# Editing a Minibinder Against a Class III Aminotransferase

The target was a class III aminotransferase from Pseudomonadota, or possibly one domain of it.

Target sequence: MQQQGAYLQQALHDVLGGLPYVGDTRGRGLFAGVELVCDKERKTAFDPLLKLHAAIKAQCMAHGLLVYPMGGTIDGQRGDHILIAPPFIVSRSELDFVVDTLHKVISEETHKLMRRQP

Starting binder sequence: QRVRIFLPGFLSRAEFREAMRDAREMIRNARPSDVRLHPNDGLPPRLSPEEAVRIIRDVLGDEGRALAEQLLEQYRQ

Predicted complex (target, then binder):
Amino acid sequence: MQQQGAYLQQALHDVLGGLPYVGDTRGRGLFAGVELVCDKERKTAFDPLLKLHAAIKAQCMAHGLLVYPMGGTIDGQRGDHILIAPPFIVSRSELDFVVDTLHKVISEETHKLMRRQP
Amino acid sequence: QRVRIFLPGFLSRAEFREAMRDAREMIRNARPSDVRLHPNDGLPPRLSPEEAVRIIRDVLGDEGRALAEQLLEQYRQ
């Protein structure tokens, strides 16, 4: 249990933490959160009308992954993050699938949104 | 082909129902052996196994039989 949680936290940090629109990776054990921001240095939230969390959920589903992203995490309107709460019997292969899928989807969807902002 | 469903244990009845609607889309294109439900992170879930199975049957019908069996098996362990 603790080993898989430590693995997940390290993998999220190493793989996602460097992405330009990931503000933070945090959590304890198998409970993990990934914060999405449009400005990493200022921690500025994405425009809620873009519904980034919904786009990420839909694209993860297209890759066979259902996770539970959330919007409105700051004030009920702004803030996007992804909660990941795998069971203690999860394998490292399944954790790798989660992290790799999130990397691809977050990178693609955030870059799409930022390219449309002149 | 691979379908993995990760749900936090703190989901309400309404949230769990919504998650099962989302899962229906993914399950329809997969074999039951390719689908894995991961319902909990080691905390007691808000829903009992019986409540969760009822929601699965209500939302997914026969397509949810394999998921309901997986959930019950995991709760026995």

Every structure and every effect on binding described here came from computation, not from experiment.

## 1. Variant H38E/D41V

With H38E/D41V, the binder was expected to bind less tightly than the starting design, which remained the parent sequence. Binder His38, on the second strand, had rested against target Pro87 and hydrogen-bonded to Glu94, while binder loop residue Asp41 had touched target Ala85. The variant could not be placed reliably on the target. Glutamate at position 38 may have repelled Glu94, but neither edit was tested alone.

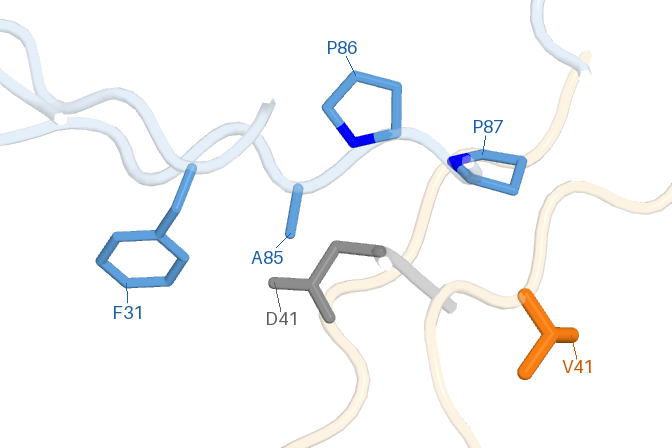
D41V overlaid on the parent's pose, with the old side chain gray, the new one orange, and target Phe31, Ala85, Pro86 and Pro87 blue. Only one of the repeated predictions is pictured each time, with dashes for its possible hydrogen bonds; the text counts only contacts that most of the models share.

## 2. Variant M26E

Predicted engagement of the target waned with M26E. In the parent sequence, Met26 reached from the first helix to target Met61, Gly64, Leu65 and Leu66. No dependable pose emerged for the variant, but a charged carboxylate probably suited this largely hydrophobic patch poorly, since burying a charge strips away its water.

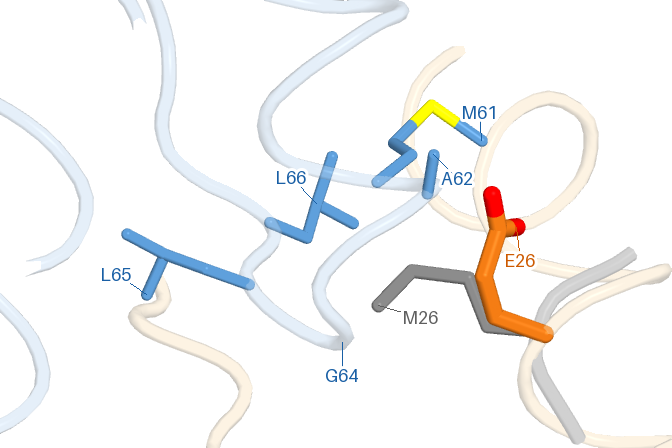
M26E overlaid on the parent's pose, near target Met61, Gly64, Leu65 and Leu66.

## 3. Variant M26V

With M26V, the modelled complex seemed more loosely bound, and its geometry was uncertain. Valine kept binder position 26 nonpolar, so hydrophobicity alone appeared insufficient. Short and branched near the backbone, it may have lacked methionine's reach across the patch, and it is also less suited to a helix.

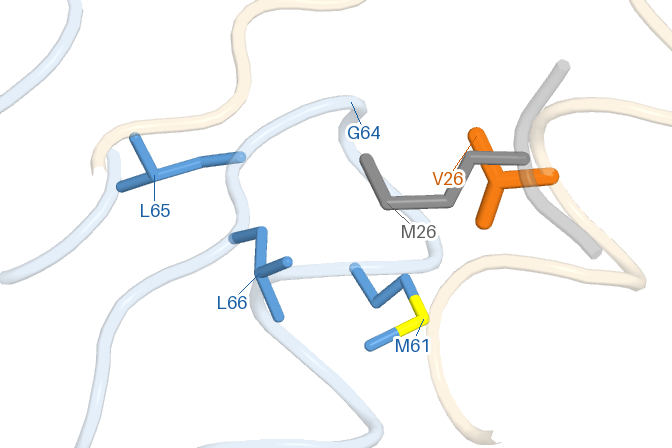
M26V beside target Met61, Gly64, Leu65 and Leu66.

## 4. Variant D22N

With D22N, the binder was expected to hold the target less tightly. Asp22, on the binder's first helix, had formed a salt bridge with target Lys57 and lain against Met61 and Leu66. Asparagine has nearly the same shape without the charge, so the lost ion pair was a likely cause, although the variant's contacts could not be established.

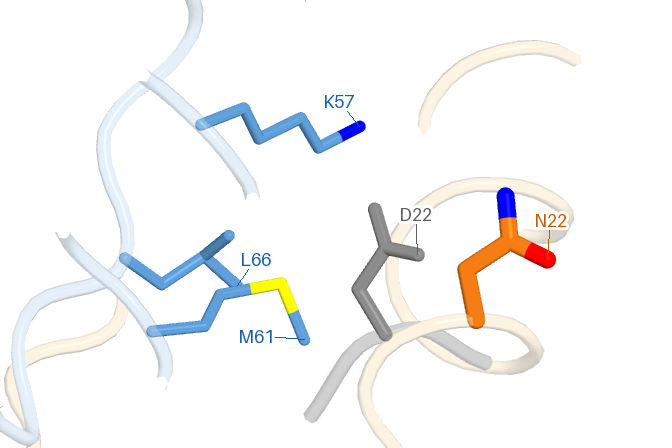
D22N overlaid on the parent's pose, with target Lys57, Met61 and Leu66.

## 5. Variant A19K/A23E

Engagement by the A19K/A23E variant was predicted to fall sharply. Both alanines sat on the binder's first helix and had only grazed target Leu66. Bringing charge close to that leucine may have been costly, but with two edits and no trustworthy pose, the cause stayed open.

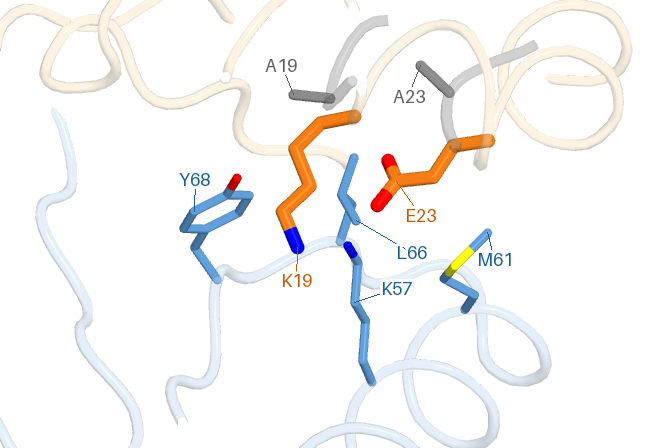
A19K/A23E overlaid on the parent's pose, with target Lys57, Met61, Leu66 and Tyr68.

## 6. Variant L7F

With L7F, the computed complex seemed more loosely held. Leu7, on the binder's first strand, had made only marginal contact with target Ala85. That contact did not explain the loss, and the variant's placement was too uncertain to reveal more.

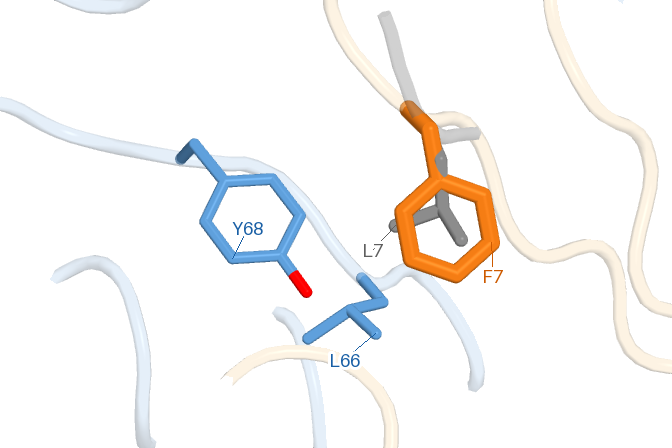
L7F near target Leu66 and Tyr68.

## 7. Variant F6Y

With F6Y, weaker binding was expected. Binder Phe6, also on the first strand, had nestled among target Leu65, Pro86, Pro87, Val90 and Val98, while its backbone hydrogen-bonded to that of Leu66. Tyrosine adds only a hydroxyl, but this nonpolar pocket plausibly offered it neither room nor a partner. No reliable structure was available to check this.

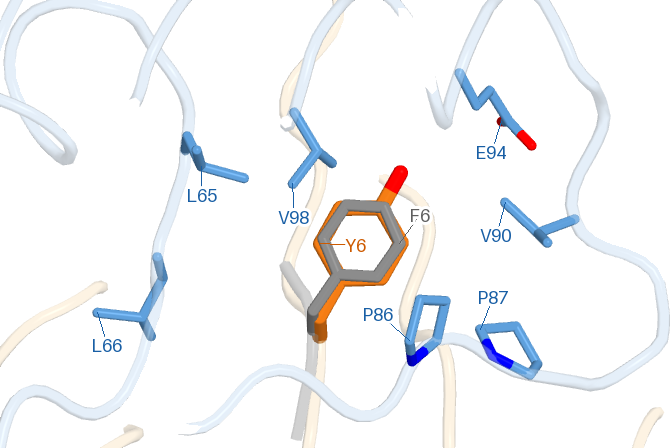
F6Y among target Leu65, Pro86, Pro87, Val90 and Val98.

## 8. Variant P8T/A23G

Modelled engagement by the P8T/A23G variant waned, and its pose was unresolved. Binder loop residue Pro8 had leaned on target Tyr68, and binder Ala23 had brushed target Leu66. Removing proline and introducing glycine both free the backbone, so either could have loosened the binding surface. The starting design remained the parent sequence.

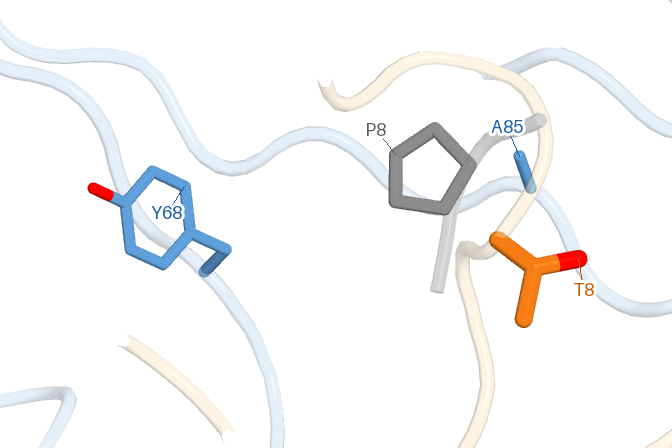
P8T with target Tyr68 and Ala85.

## 9. Variant F10N

With F10N, the modelled complex seemed more tightly bound. Binder loop residue Phe10 had lain against target Phe31 and Leu83, whereas Asn10 kept no lasting contact with the target. Elsewhere, binder Asp22 gained a hydrogen bond to target Tyr68. Removing the bulky ring may have let the binder settle more favorably, suggesting that a hydrophobic contact is not always worth keeping. F10N joined the parent sequence.

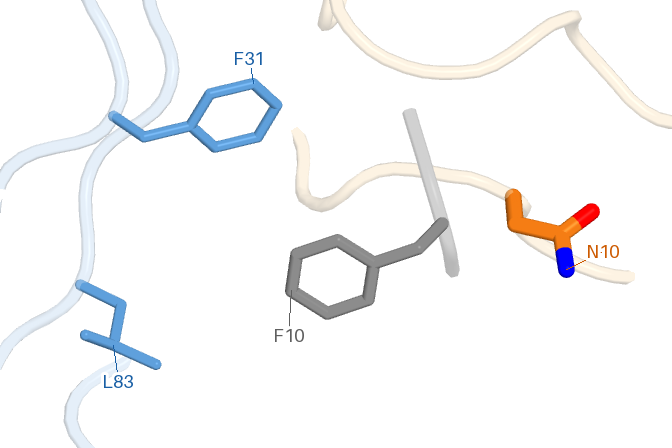
F10N with target Phe31 and Leu83.

## 10. Variant H38F

With H38F, the binder was expected to bind much more tightly. Its second strand lost the histidine's hydrogen bond to target Glu94, but Phe38 kept the contact with target Pro87 and lay against Glu94 as well. Aromatic rings pair well with proline and with the carbon stem of glutamate, and phenylalanine is easier to remove from water than histidine. These advantages probably outweighed the lost bond. The parent sequence now carried F10N/H38F.

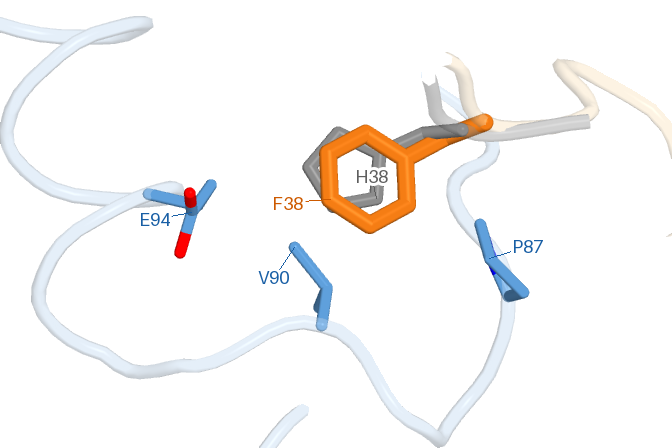
H38F beside target Pro87, Val90 and Glu94.

## 11. Variant R4M/N40M

Predicted engagement declined with R4M/N40M. On the binder's first strand, Met4 retained the backbone hydrogen bonds to target Gly64 and Leu66 and added Val98 to its contacts with Glu94 and Phe97, but gave up arginine's salt bridge to Glu94. In a binder loop, Met40 met target Ala85 more fully than asparagine had.

Binder Arg2 also gained contacts with target Ser93 and Glu94, while binder Phe38 lost touch with Glu94. The added packing apparently did not repay the losses, though the two edits' effects could not be separated.

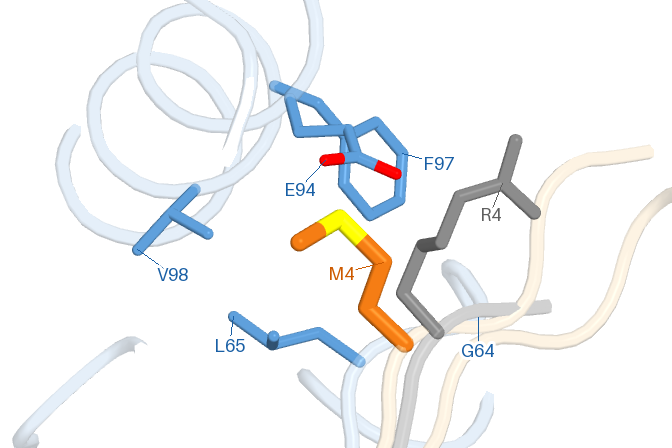
R4M with target Gly64, Leu65, Glu94, Phe97 and Val98.

## 12. Variant D22M

With D22M, the computed complex seemed more loosely bound. Binder Met22 lay against target Lys57, Met61 and Leu66, but lacked aspartate's salt bridge to Lys57 and hydrogen bond to Tyr68. A new hydrogen bond from binder Arg2 to target Ser93 evidently did not compensate. Together with D22N, this pointed to a need for negative charge here.

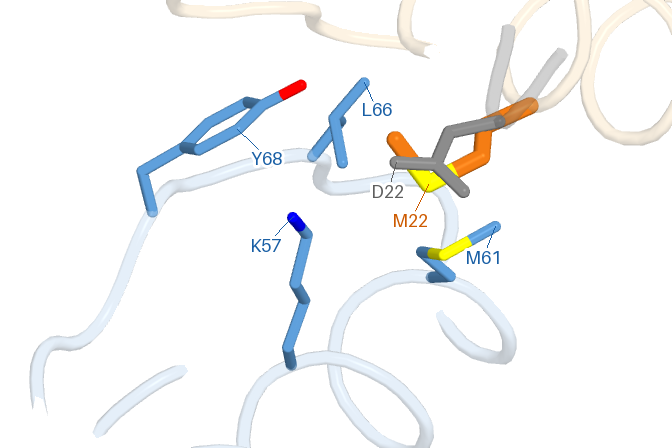
D22M with target Lys57, Met61, Leu66 and Tyr68.

## 13. Variant A23V/P39F

With A23V/P39F, tighter binding was expected. The local contacts offered little explanation: binder Val23 only grazed target Leu66, as alanine had, and Phe39 on the second strand merely skimmed target Ala85 and Pro87, whereas proline had rested against Pro87.

The gains appeared elsewhere. Binder Arg2 hydrogen-bonded to target Ser93, and binder Leu7 and Arg36 settled against target Tyr68 and Glu94, respectively. A small shift in the binder's seating may have been responsible, though neither edit could be credited alone. Both joined the parent sequence.

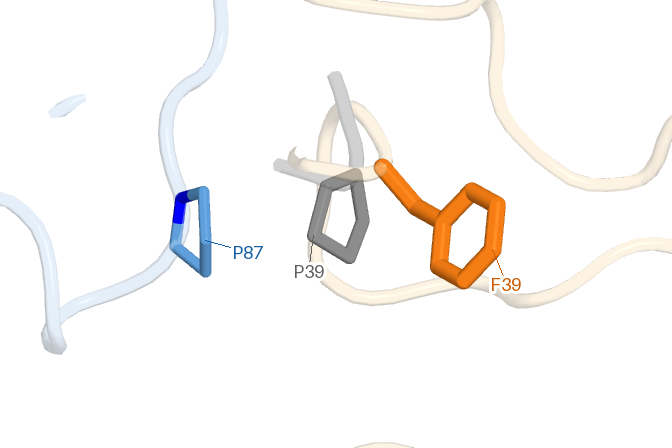
P39F near target Pro87.

## 14. Variant R4A/A19R

Predicted engagement by the R4A/A19R variant persisted about unchanged. Binder Ala4 kept the backbone bonds to target Gly64 and Leu66 and the contact with Phe97, but lost both packing and salt bridge with Glu94. Binder Arg19 pressed against target Tyr68, which alanine had hardly reached. Binder Asp22 and Gln74 also gained packing against target Tyr68 and Ile89, respectively. Gains may have offset losses, or the salt bridge may have mattered little. Neither edit was kept.

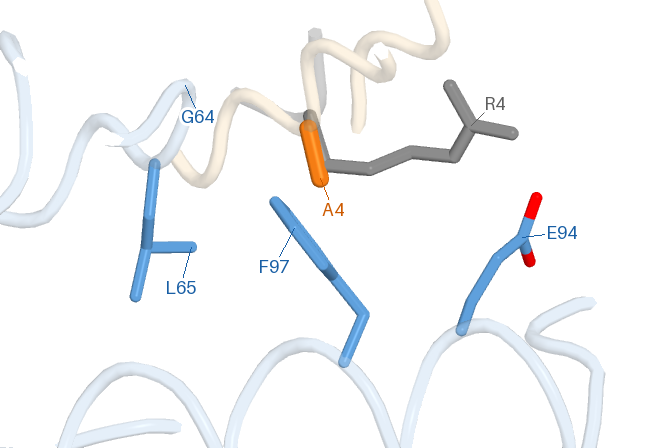
R4A with target Gly64, Leu65, Glu94 and Phe97.

## 15. Variant R4E/N40F

With R4E/N40F, the modelled complex seemed less firmly bound. Binder Glu4 preserved the backbone bonds and packing but replaced the salt bridge with a like charge beside target Glu94. In this parent sequence, Asn40 had lain against target Ala85 and hydrogen-bonded to its backbone, whereas Phe40 scarcely reached it. Repulsion, the lost hydrogen bond or both could have caused the decline.

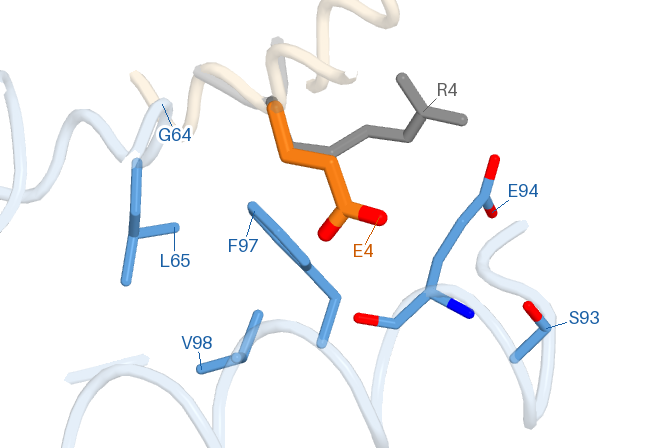
R4E with target Gly64, Ser93, Glu94 and Phe97.

## 16. Variant A19V

With A19V, the binder was expected to bind less tightly. Its Val19 made fuller contact with target Tyr68, and its Gln74 reached target Ile89. However, binder Leu7 and Arg36 lost the packing against target Tyr68 and Glu94 that had arrived with A23V/P39F. The branched side chain may have nudged the helix, gaining a local contact at the expense of the wider fit. The edit was dropped.

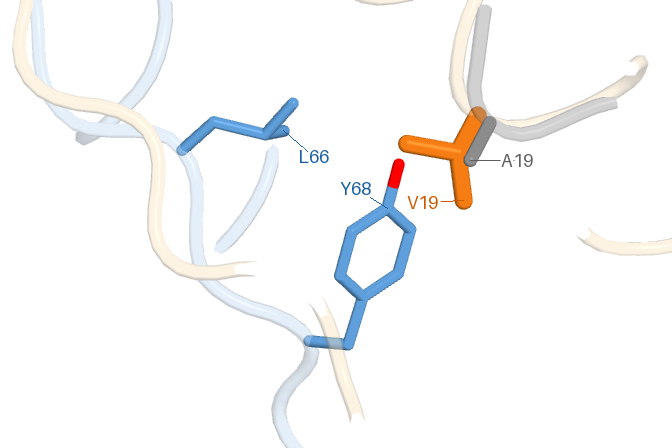
A19V beside target Leu66 and Tyr68.

## The resulting design

The best design was variant 13, carrying F10N/A23V/H38F/P39F. It was predicted to bind far more tightly than the starting design, and its interface was modelled with confidence.

Final binder sequence: QRVRIFLPGNLSRAEFREAMRDVREMIRNARPSDVRLFFNDGLPPRLSPEEAVRIIRDVLGDEGRALAEQLLEQYRQ

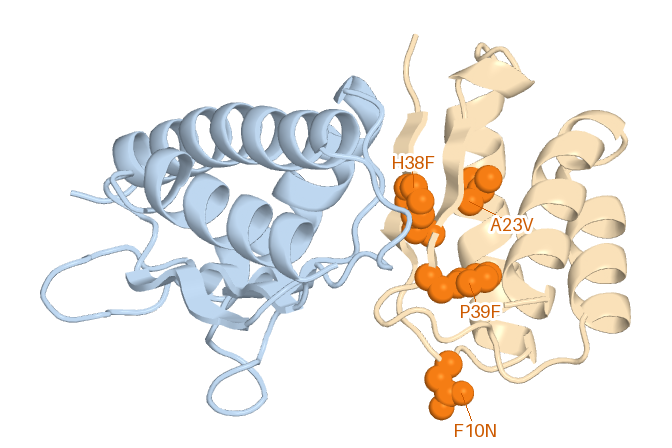
The whole final complex, with the target pale blue, the binder pale orange and the side chains that differ from the start as orange spheres.

## What this target wants from a binder

The predictions favored a first strand paired with target Gly64 and Leu66 through the backbone of binder positions 4 and 6. Around it, they favored three nonpolar binder side chains: Phe6 in the pocket lined by target Leu65, Val90 and Val98, a long Met26 across the patch around target Met61, and Phe38 against target Pro87, Ile89, Val90 and Glu94.

The best-supported polar preference was binder Asp22, facing target Lys57 and Tyr68. Binder Arg4 and Arg36 formed salt bridges with target Glu94, and binder Asn40 and Asp41 hydrogen-bonded to the backbone of target Ala85, though their individual contributions were not isolated. Asparagine was preferred over phenylalanine at binder position 10, and Val23 and Phe39 were favored as a pair.

On the binder, the predictions argued against a hydroxyl on Phe6, a short or acidic replacement for Met26, a neutral residue at position 22, phenylalanine at 7 and valine at 19. More tentatively, they disfavored acidic side chains facing target Glu94.